Changes to a minibinder against a Streptomyces polyketide cyclase/dehydrase

The target was the polyketide cyclase/dehydrase of Streptomyces lydicamycinicus.

Target sequence: MTGRVWSVEESLEVPAPPRAVYAALADVRRMAEWSPEVIWVWPRGDRFVGVNRKACWVWFATCRIVTAAPGREFAFDNTTFGLPVARWGYRLTPTERGTLVTEYWIDRRRSGWRRRLAELLGLVFTGTPPARRAAHNRASMRTTLRRLSAACERAD

Starting binder: QEEEDDDDDDEDEEEIEEIREYQQRMDRYAKAMLRFLQQMRRESGGDPKKKKEIEQFKEQLRLSLEAARKAVRAELAAAAAAADDDDD

Modelled complex:
Amino acid sequence: MTGRVWSVEESLEVPAPPRAVYAALADVRRMAEWSPEVIWVWPRGDRFVGVNRKACWVWFATCRIVTAAPGREFAFDNTTFGLPVARWGYRLTPTERGTLVTEYWIDRRRSGWRRRLAELLGLVFTGTPPARRAAHNRASMRTTLRRLSAACERAD
Amino acid sequence: QEEEDDDDDDEDEEEIEEIREYQQRMDRYAKAMLRFLQQMRRESGGDPKKKKEIEQFKEQLRLSLEAARKAVRAELAAAAAAADDDDD
């Protein structure tokens, strides 16, 4: 436990009103426009499956939407075959020039065999060792926010 | 009255069953993922770049699933070994 990162946040001001930013994020099919890893999304009700790539690694991410508060917050949990892995979310705060978007990642891996397996499957499917997960996620989140901002500018 | 005991001390057997259920779920999901990729290949419209990417996805997925199955079997074996331990 000592030295592990349990959550990561990154923020960027986006030049669009909160409801417009929320509408973009809540349309999960658009995730491929700003995520550096997602190449396709298959939505089904409050769930979706993401097809993801990093270099030669390919995996499917199974997700469930857990917060859908228009203009305020959008979040989902991902699992690996039902094992909890993480929560990803976006908090939206109005600003004078648009919206401060905070993207967050929270480790939701349990303990015991569930955690051991979730960590190993994360390495097996993504190629990212557990020790590098937080740093990798932080970099991906910065990229996502920049691309989201660009997408919101173009939509005006 | 007295002793329709519902023995609540079978935590090791519950863990084994949970891991077996996960193994079955993983196998069902793996089949669905492979069928989905095969359908994407059929629908690629002859685009050789797309077909090449799908074949790479399929091969990487197969390798990853083999490693994942090994990991689940190891957890099951560990749970079974713990359940057989004699607690004197």

All structures and binding outcomes here were predicted, not measured.

The first change put proline in place of Ala68, in the binder's second helix, and the predicted outcome was a steep decline in binding. Alanine had rested against the target's Phe125, whereas the variant could not be placed reliably on the target. Proline lacks the amide hydrogen a helix needs and probably distorted this one. The starting design remained the incumbent.

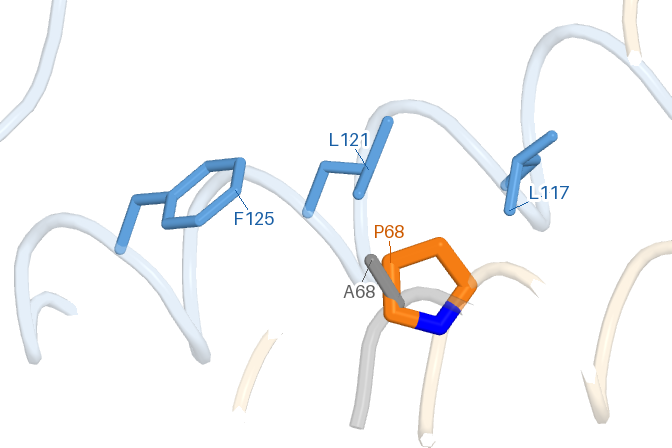
Proline replaces Ala68 near Leu117, Leu121 and Phe125, with the old side chain gray, the new one orange and these target residues blue. Only one of the repeated predictions is pictured each time, with dashes for its possible hydrogen bonds; the discussion ignores those that don't recur across predictions.

The variant with glycine in place of Ser64, one turn earlier, was predicted to be better able to bind. Serine had hydrogen-bonded to the backbone of target Val124, while glycine only grazed that region. The pose shifted, bringing binder Phe36 onto target Val49 and binder Met40 onto target Trp42, so removing the side chain may have let the helices settle more favorably. This became the incumbent.

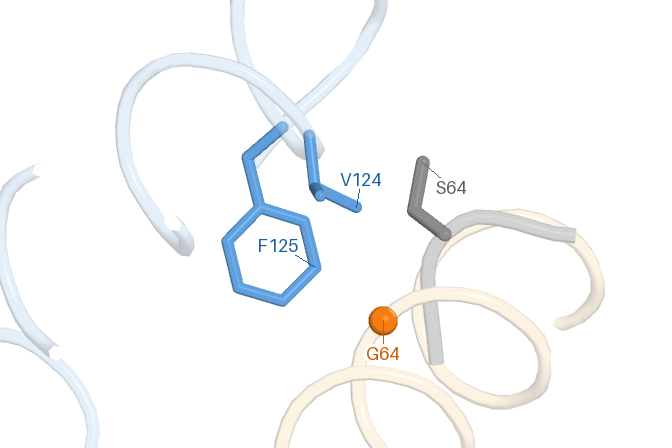
Glycine replaces Ser64 beside target Val124 and Phe125.

According to the prediction, the variant with leucine in place of Phe57 and lysine in place of Gln60, both in the second helix, bound better than the incumbent. Leucine kept the ring's contacts with target Val51, Val58 and Phe60 and added Trp59. Glutamine had leaned on target Val58, whereas lysine reached the backbone of Val124 and Phe125, whose carbonyls would suit its amino group. Either could explain the gain, and both were kept.

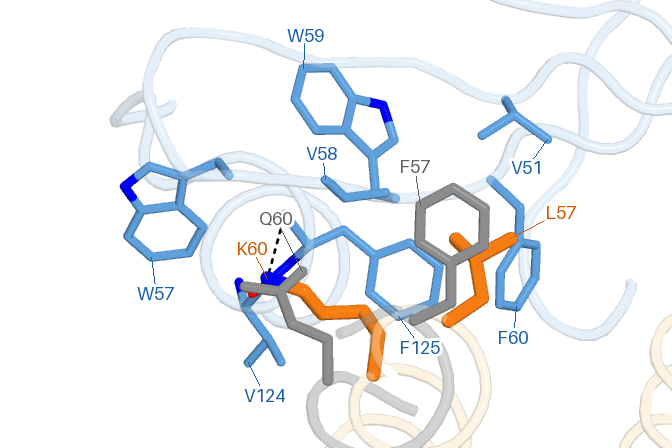
Leucine and lysine replace Phe57 and Gln60 among target Val51, Val58, Trp59, Phe60, Val124 and Phe125.

When we introduced glutamate in place of Tyr29 and phenylalanine in place of Gly64, we saw much looser predicted binding. In the first helix, glutamate kept tyrosine's contacts with target Phe81 and Gly82 but set a charge against an aromatic ring. Phenylalanine wedged among target Val58, Trp59, Phe60, Phe81 and Phe125, while contacts with Trp40, Trp42 and Arg53 were lost elsewhere. Crowding or the charge may have been responsible, and the pair was dropped.

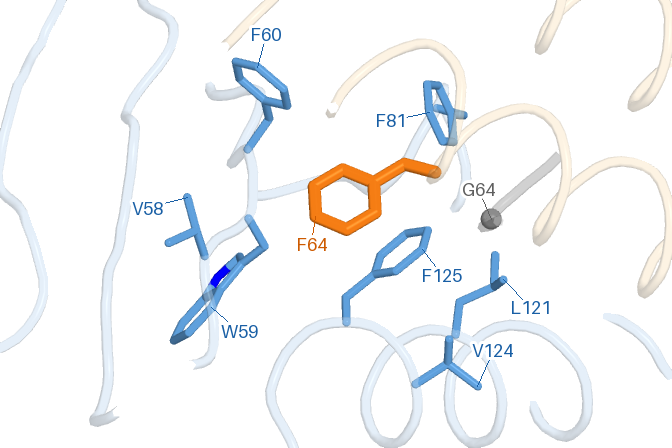
Phenylalanine replaces Gly64 among target Val58, Trp59, Phe60, Phe81 and Phe125.

With tryptophan in place of Tyr22, in the first helix, the target was expected to be bound about as well as by the incumbent. The larger ring preserved the hydrogen bond to target Phe81's backbone and the packing against Leu83, Trp113 and Leu117, apparently doing much the same job. Tyrosine stayed.

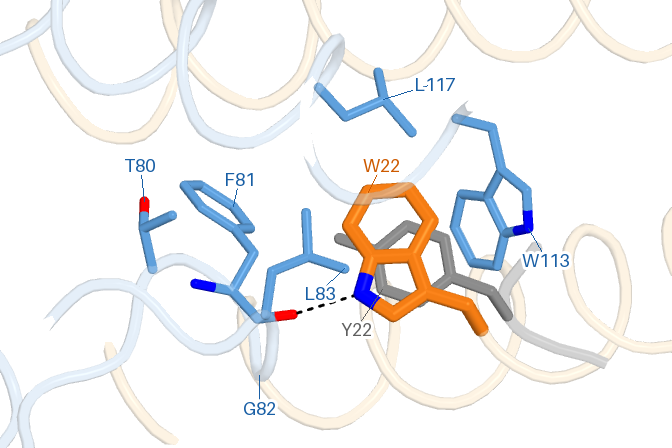
Tryptophan replaces Tyr22 near target Phe81, Leu83, Trp113 and Leu117.

Given tryptophan in place of Glu53 and leucine in place of Ala67, both in the second helix, the binder was predicted to bind about as strongly. Tryptophan traded a salt bridge with target Arg53 for packing on Trp40 and Val58. Leucine engaged target Leu120 and Val124, which alanine had only brushed, but binder Lys60 lost its hydrogen bond to Val124. Gains and losses may have cancelled, and neither change was kept.

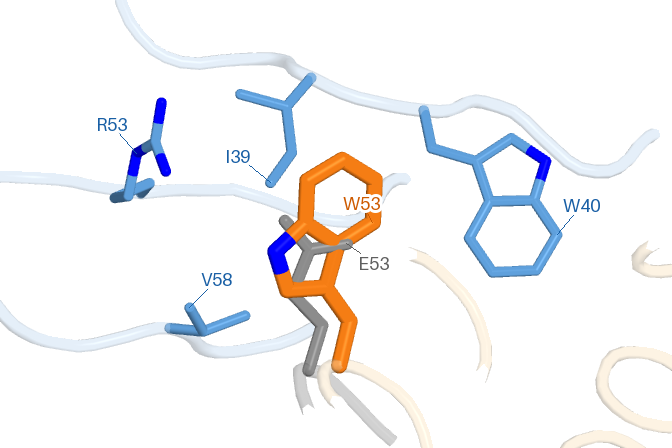
Tryptophan replaces Glu53 near target Ile39, Trp40, Arg53 and Val58.

The next change put glycine in place of Ala67, and the computed outcome was a large decline in binding. Only a glancing contact with target Val124 disappeared, too little to explain it. A second glycine so near binder Gly64 plausibly destabilized the helix. Alanine stayed.

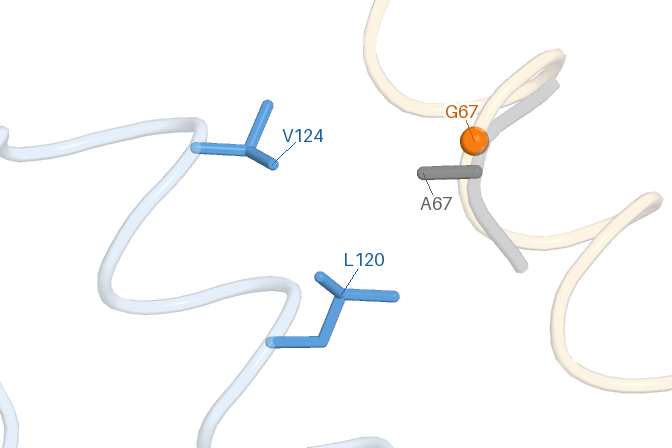
Glycine replaces Ala67 beside target Leu120 and Val124.

The variant with serine in place of Glu43 and methionine in place of Glu53 was predicted to be about as able to bind. Serine, in the first helix, gave up contact with target Trp42 and a salt bridge to Arg44. Methionine lost the bridge to target Arg53 but lay against Ile39 and Val51. These bridges seemed dispensable or replaceable by packing, and the incumbent stood.

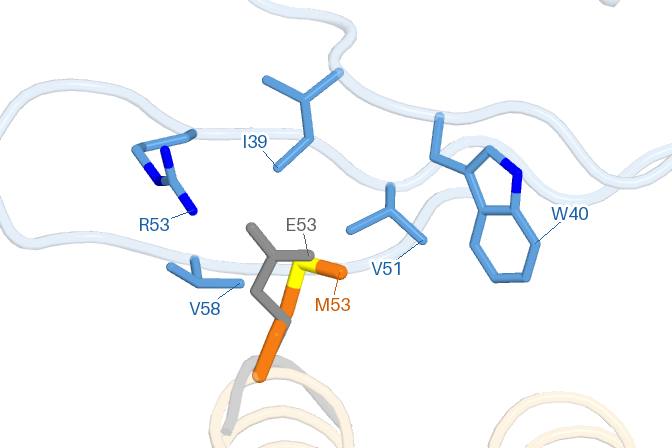
Methionine replaces Glu53 near target Ile39, Val51 and Arg53.

According to the prediction, the variant with leucine in place of Val72, late in the second helix, bound better than the incumbent. Valine had scarcely reached target Leu117, whereas leucine packed against both it and Trp113. The longer side chain probably filled a hydrophobic gap, and it was carried forward.

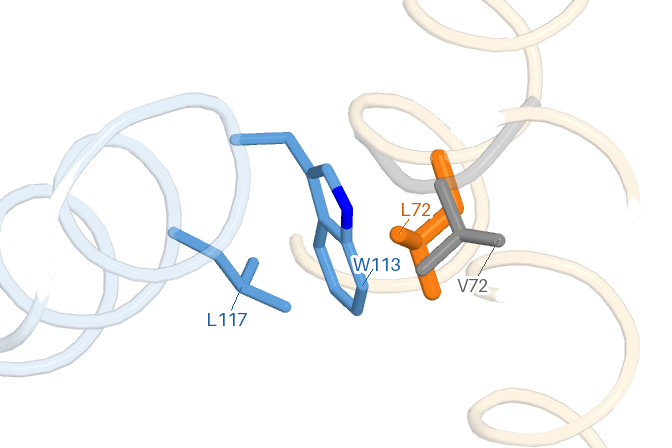
Leucine replaces Val72 beside target Trp113 and Leu117.

When we introduced leucine in place of Lys60 and proline in place of Ala68, modelled binding became far looser. Leucine still touched target Trp59 and Phe125 but could not make lysine's hydrogen bonds to the target backbone. Proline met target Leu120 and Leu121, yet probably strained the helix again. The two effects could not be separated, and both changes were discarded.

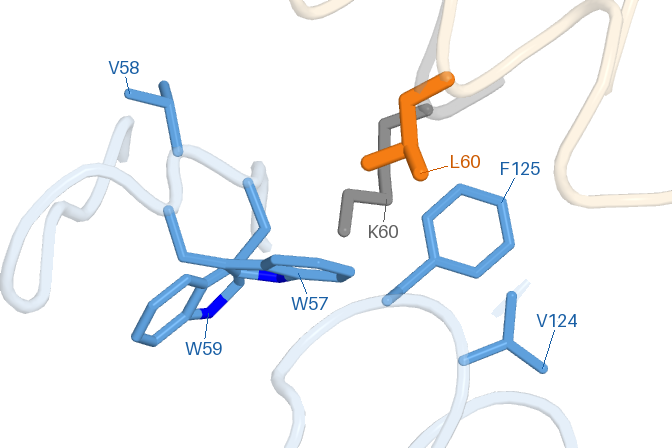
Leucine replaces Lys60 near target Trp59, Val124 and Phe125.

With glutamine in place of Met40 and isoleucine in place of Glu53, the target was expected to be bound better than by the incumbent. Glutamine, in the first helix, kept methionine's packing on target Trp42 and added a hydrogen bond to it. Isoleucine exchanged glutamate's polar links to target Trp40 and Arg53 for nonpolar contact with Trp40, and binder Leu57 now reached Trp42 too. Neither change was tested alone, and both joined the incumbent.

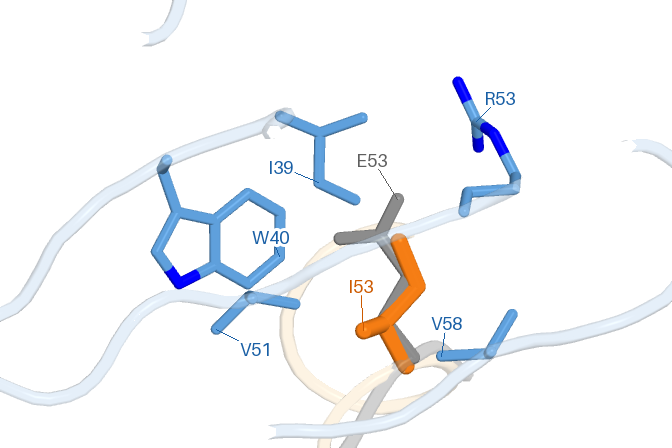
Isoleucine replaces Glu53 near target Ile39, Trp40 and Arg53.

Given aspartate in place of Glu15, early in the first helix, the binder was computed to bind about as strongly. Both acids rested on target Trp113, so the extra methylene seemed to matter little. Glutamate stayed.

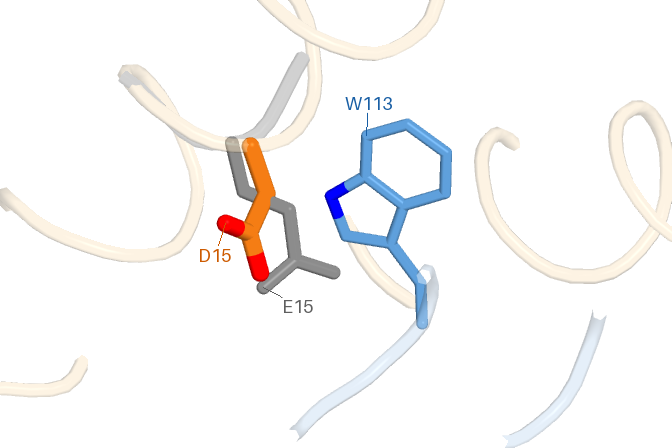
Aspartate replaces Glu15 beside target Trp113.

Another change put leucine in place of Ile54, in the second helix, and the predicted outcome was essentially unchanged binding. Either isomer offered a hydrophobic surface to target Trp42, which appeared indifferent to the branching. Isoleucine was retained.

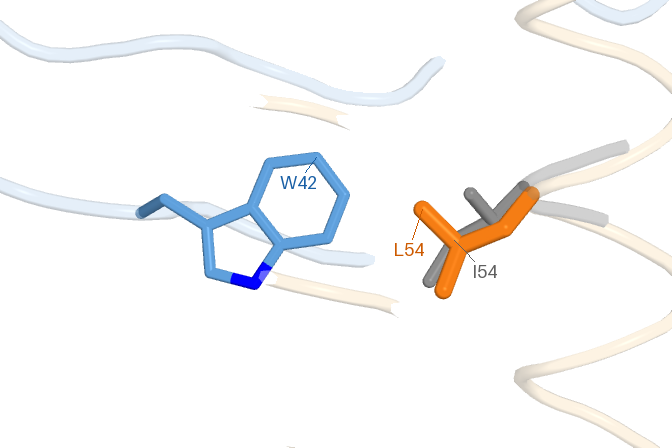
Leucine replaces Ile54 beside target Trp42.

The variant with alanine in place of Leu57 and glutamine in place of Leu61 was predicted to be less able to bind. Leu57 had nestled among target Trp42, Val51, Val58, Trp59 and Phe60, whereas alanine merely skimmed Cys56 and Val58. Glutamine swapped packing on target Phe60 and Phe81 for a hydrogen bond to the Val58 backbone, and the pose shifted. That bond presumably could not repay the lost hydrophobic burial, and the pair was dropped.

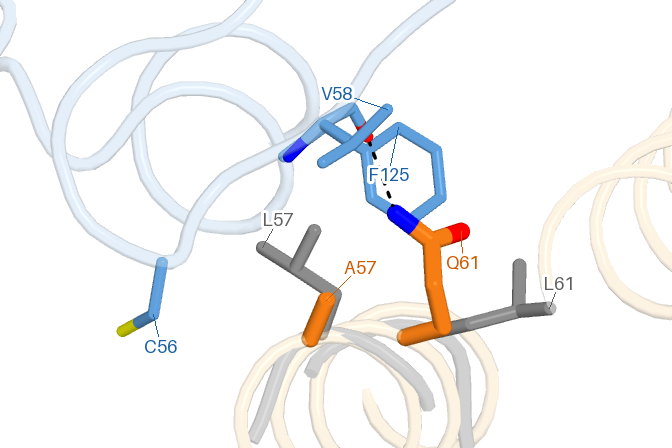
Alanine and glutamine replace Leu57 and Leu61 near target Cys56, Val58 and Phe125, with the old binder superposed on the new pose.

When we introduced glutamate in place of Leu37 and isoleucine in place of Leu72, we saw much looser predicted binding. Leu37, in the first helix, had lain against target Trp42, but glutamate found no stable partner. Isoleucine held target Leu117 and lost Trp113. Each change thus removed a tryptophan contact, either loss could have mattered, and the incumbent stood.

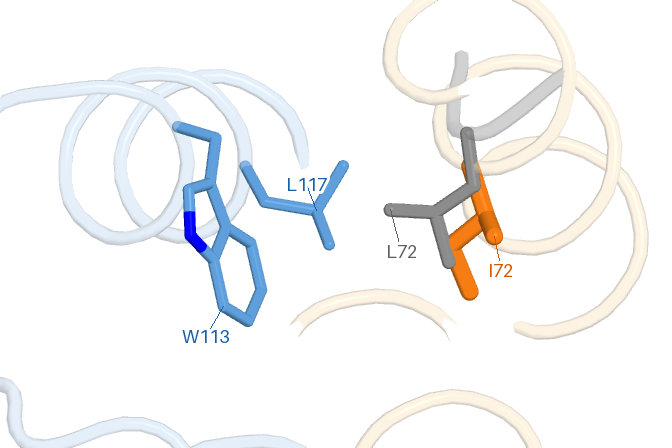
Isoleucine replaces Leu72 beside target Trp113 and Leu117.

With arginine in place of Glu18, in the first helix, the target was expected to be bound about as well as before. A salt bridge with target Arg114 became a pairing of like charges, perhaps tolerated because water screened them. The change was not kept.

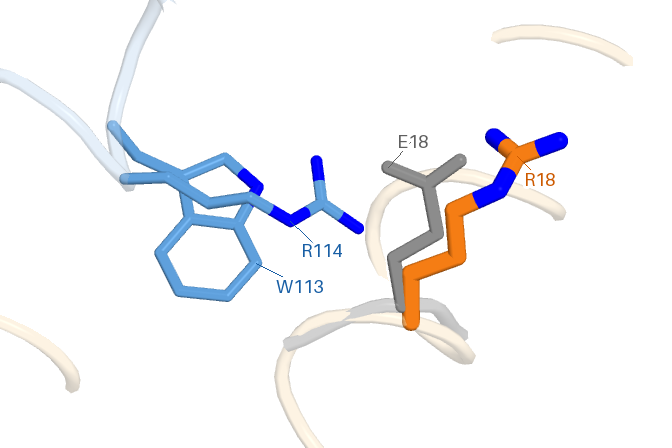
Arginine replaces Glu18 near target Trp113 and Arg114.

Given arginine in place of Tyr29 and leucine in place of Ile54, the binder was predicted to bind about as strongly. Arginine stayed on target Phe81 and touched Gly82 instead of Thr62, while leucine again lay on Trp42. Arginine's long, flat-tipped side chain may have stood in for the ring. Neither change was adopted.

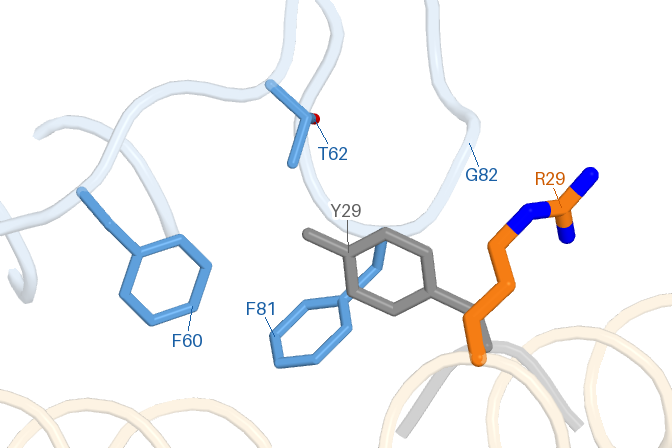
Arginine replaces Tyr29 near target Phe60, Thr62, Phe81 and Gly82.

The best design carried Gln40, Ile53, Leu57, Lys60, Gly64 and Leu72. It had a confidently modelled interface and was predicted to bind far better than the starting binder.

Final binder: QEEEDDDDDDEDEEEIEEIREYQQRMDRYAKAMLRFLQQQRRESGGDPKKKKIIEQLKEKLRLGLEAARKALRAELAAAAAAADDDDD

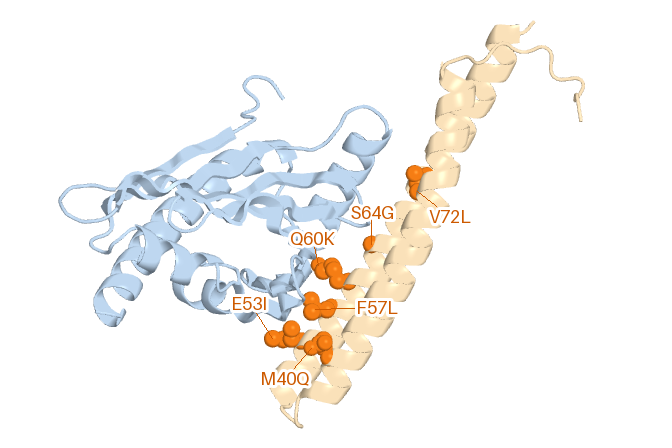
The final complex shows the target in pale blue and the binder in pale orange, with side chains that differ from the start as orange spheres.

Overall, the predictions favored helices presenting a largely hydrophobic face to the target's aromatic residues. On the target's strands, that meant binder leucines at 57 and 61 around Phe60, with binder Phe36, Leu37 and an aliphatic residue at 54 against Trp42. A hydrogen-bonding glutamine at 40 was favored together with isoleucine at 53. Along the target's helix, the predictions favored an aromatic residue at binder position 22 and leucine at 72 against Trp113 and Leu117, glycine at 64, and, as introduced with Leu57, lysine at 60 reaching the target backbone.

The salt bridges from binder positions 18, 43 and 53 appeared negotiable. The predictions argued against proline at 68 and glycine at 67. From paired changes only, they also cautioned against bulk at 64, acids at 29 or 37, leucine at 60, isoleucine at 72, and giving up the leucines at 57 and 61.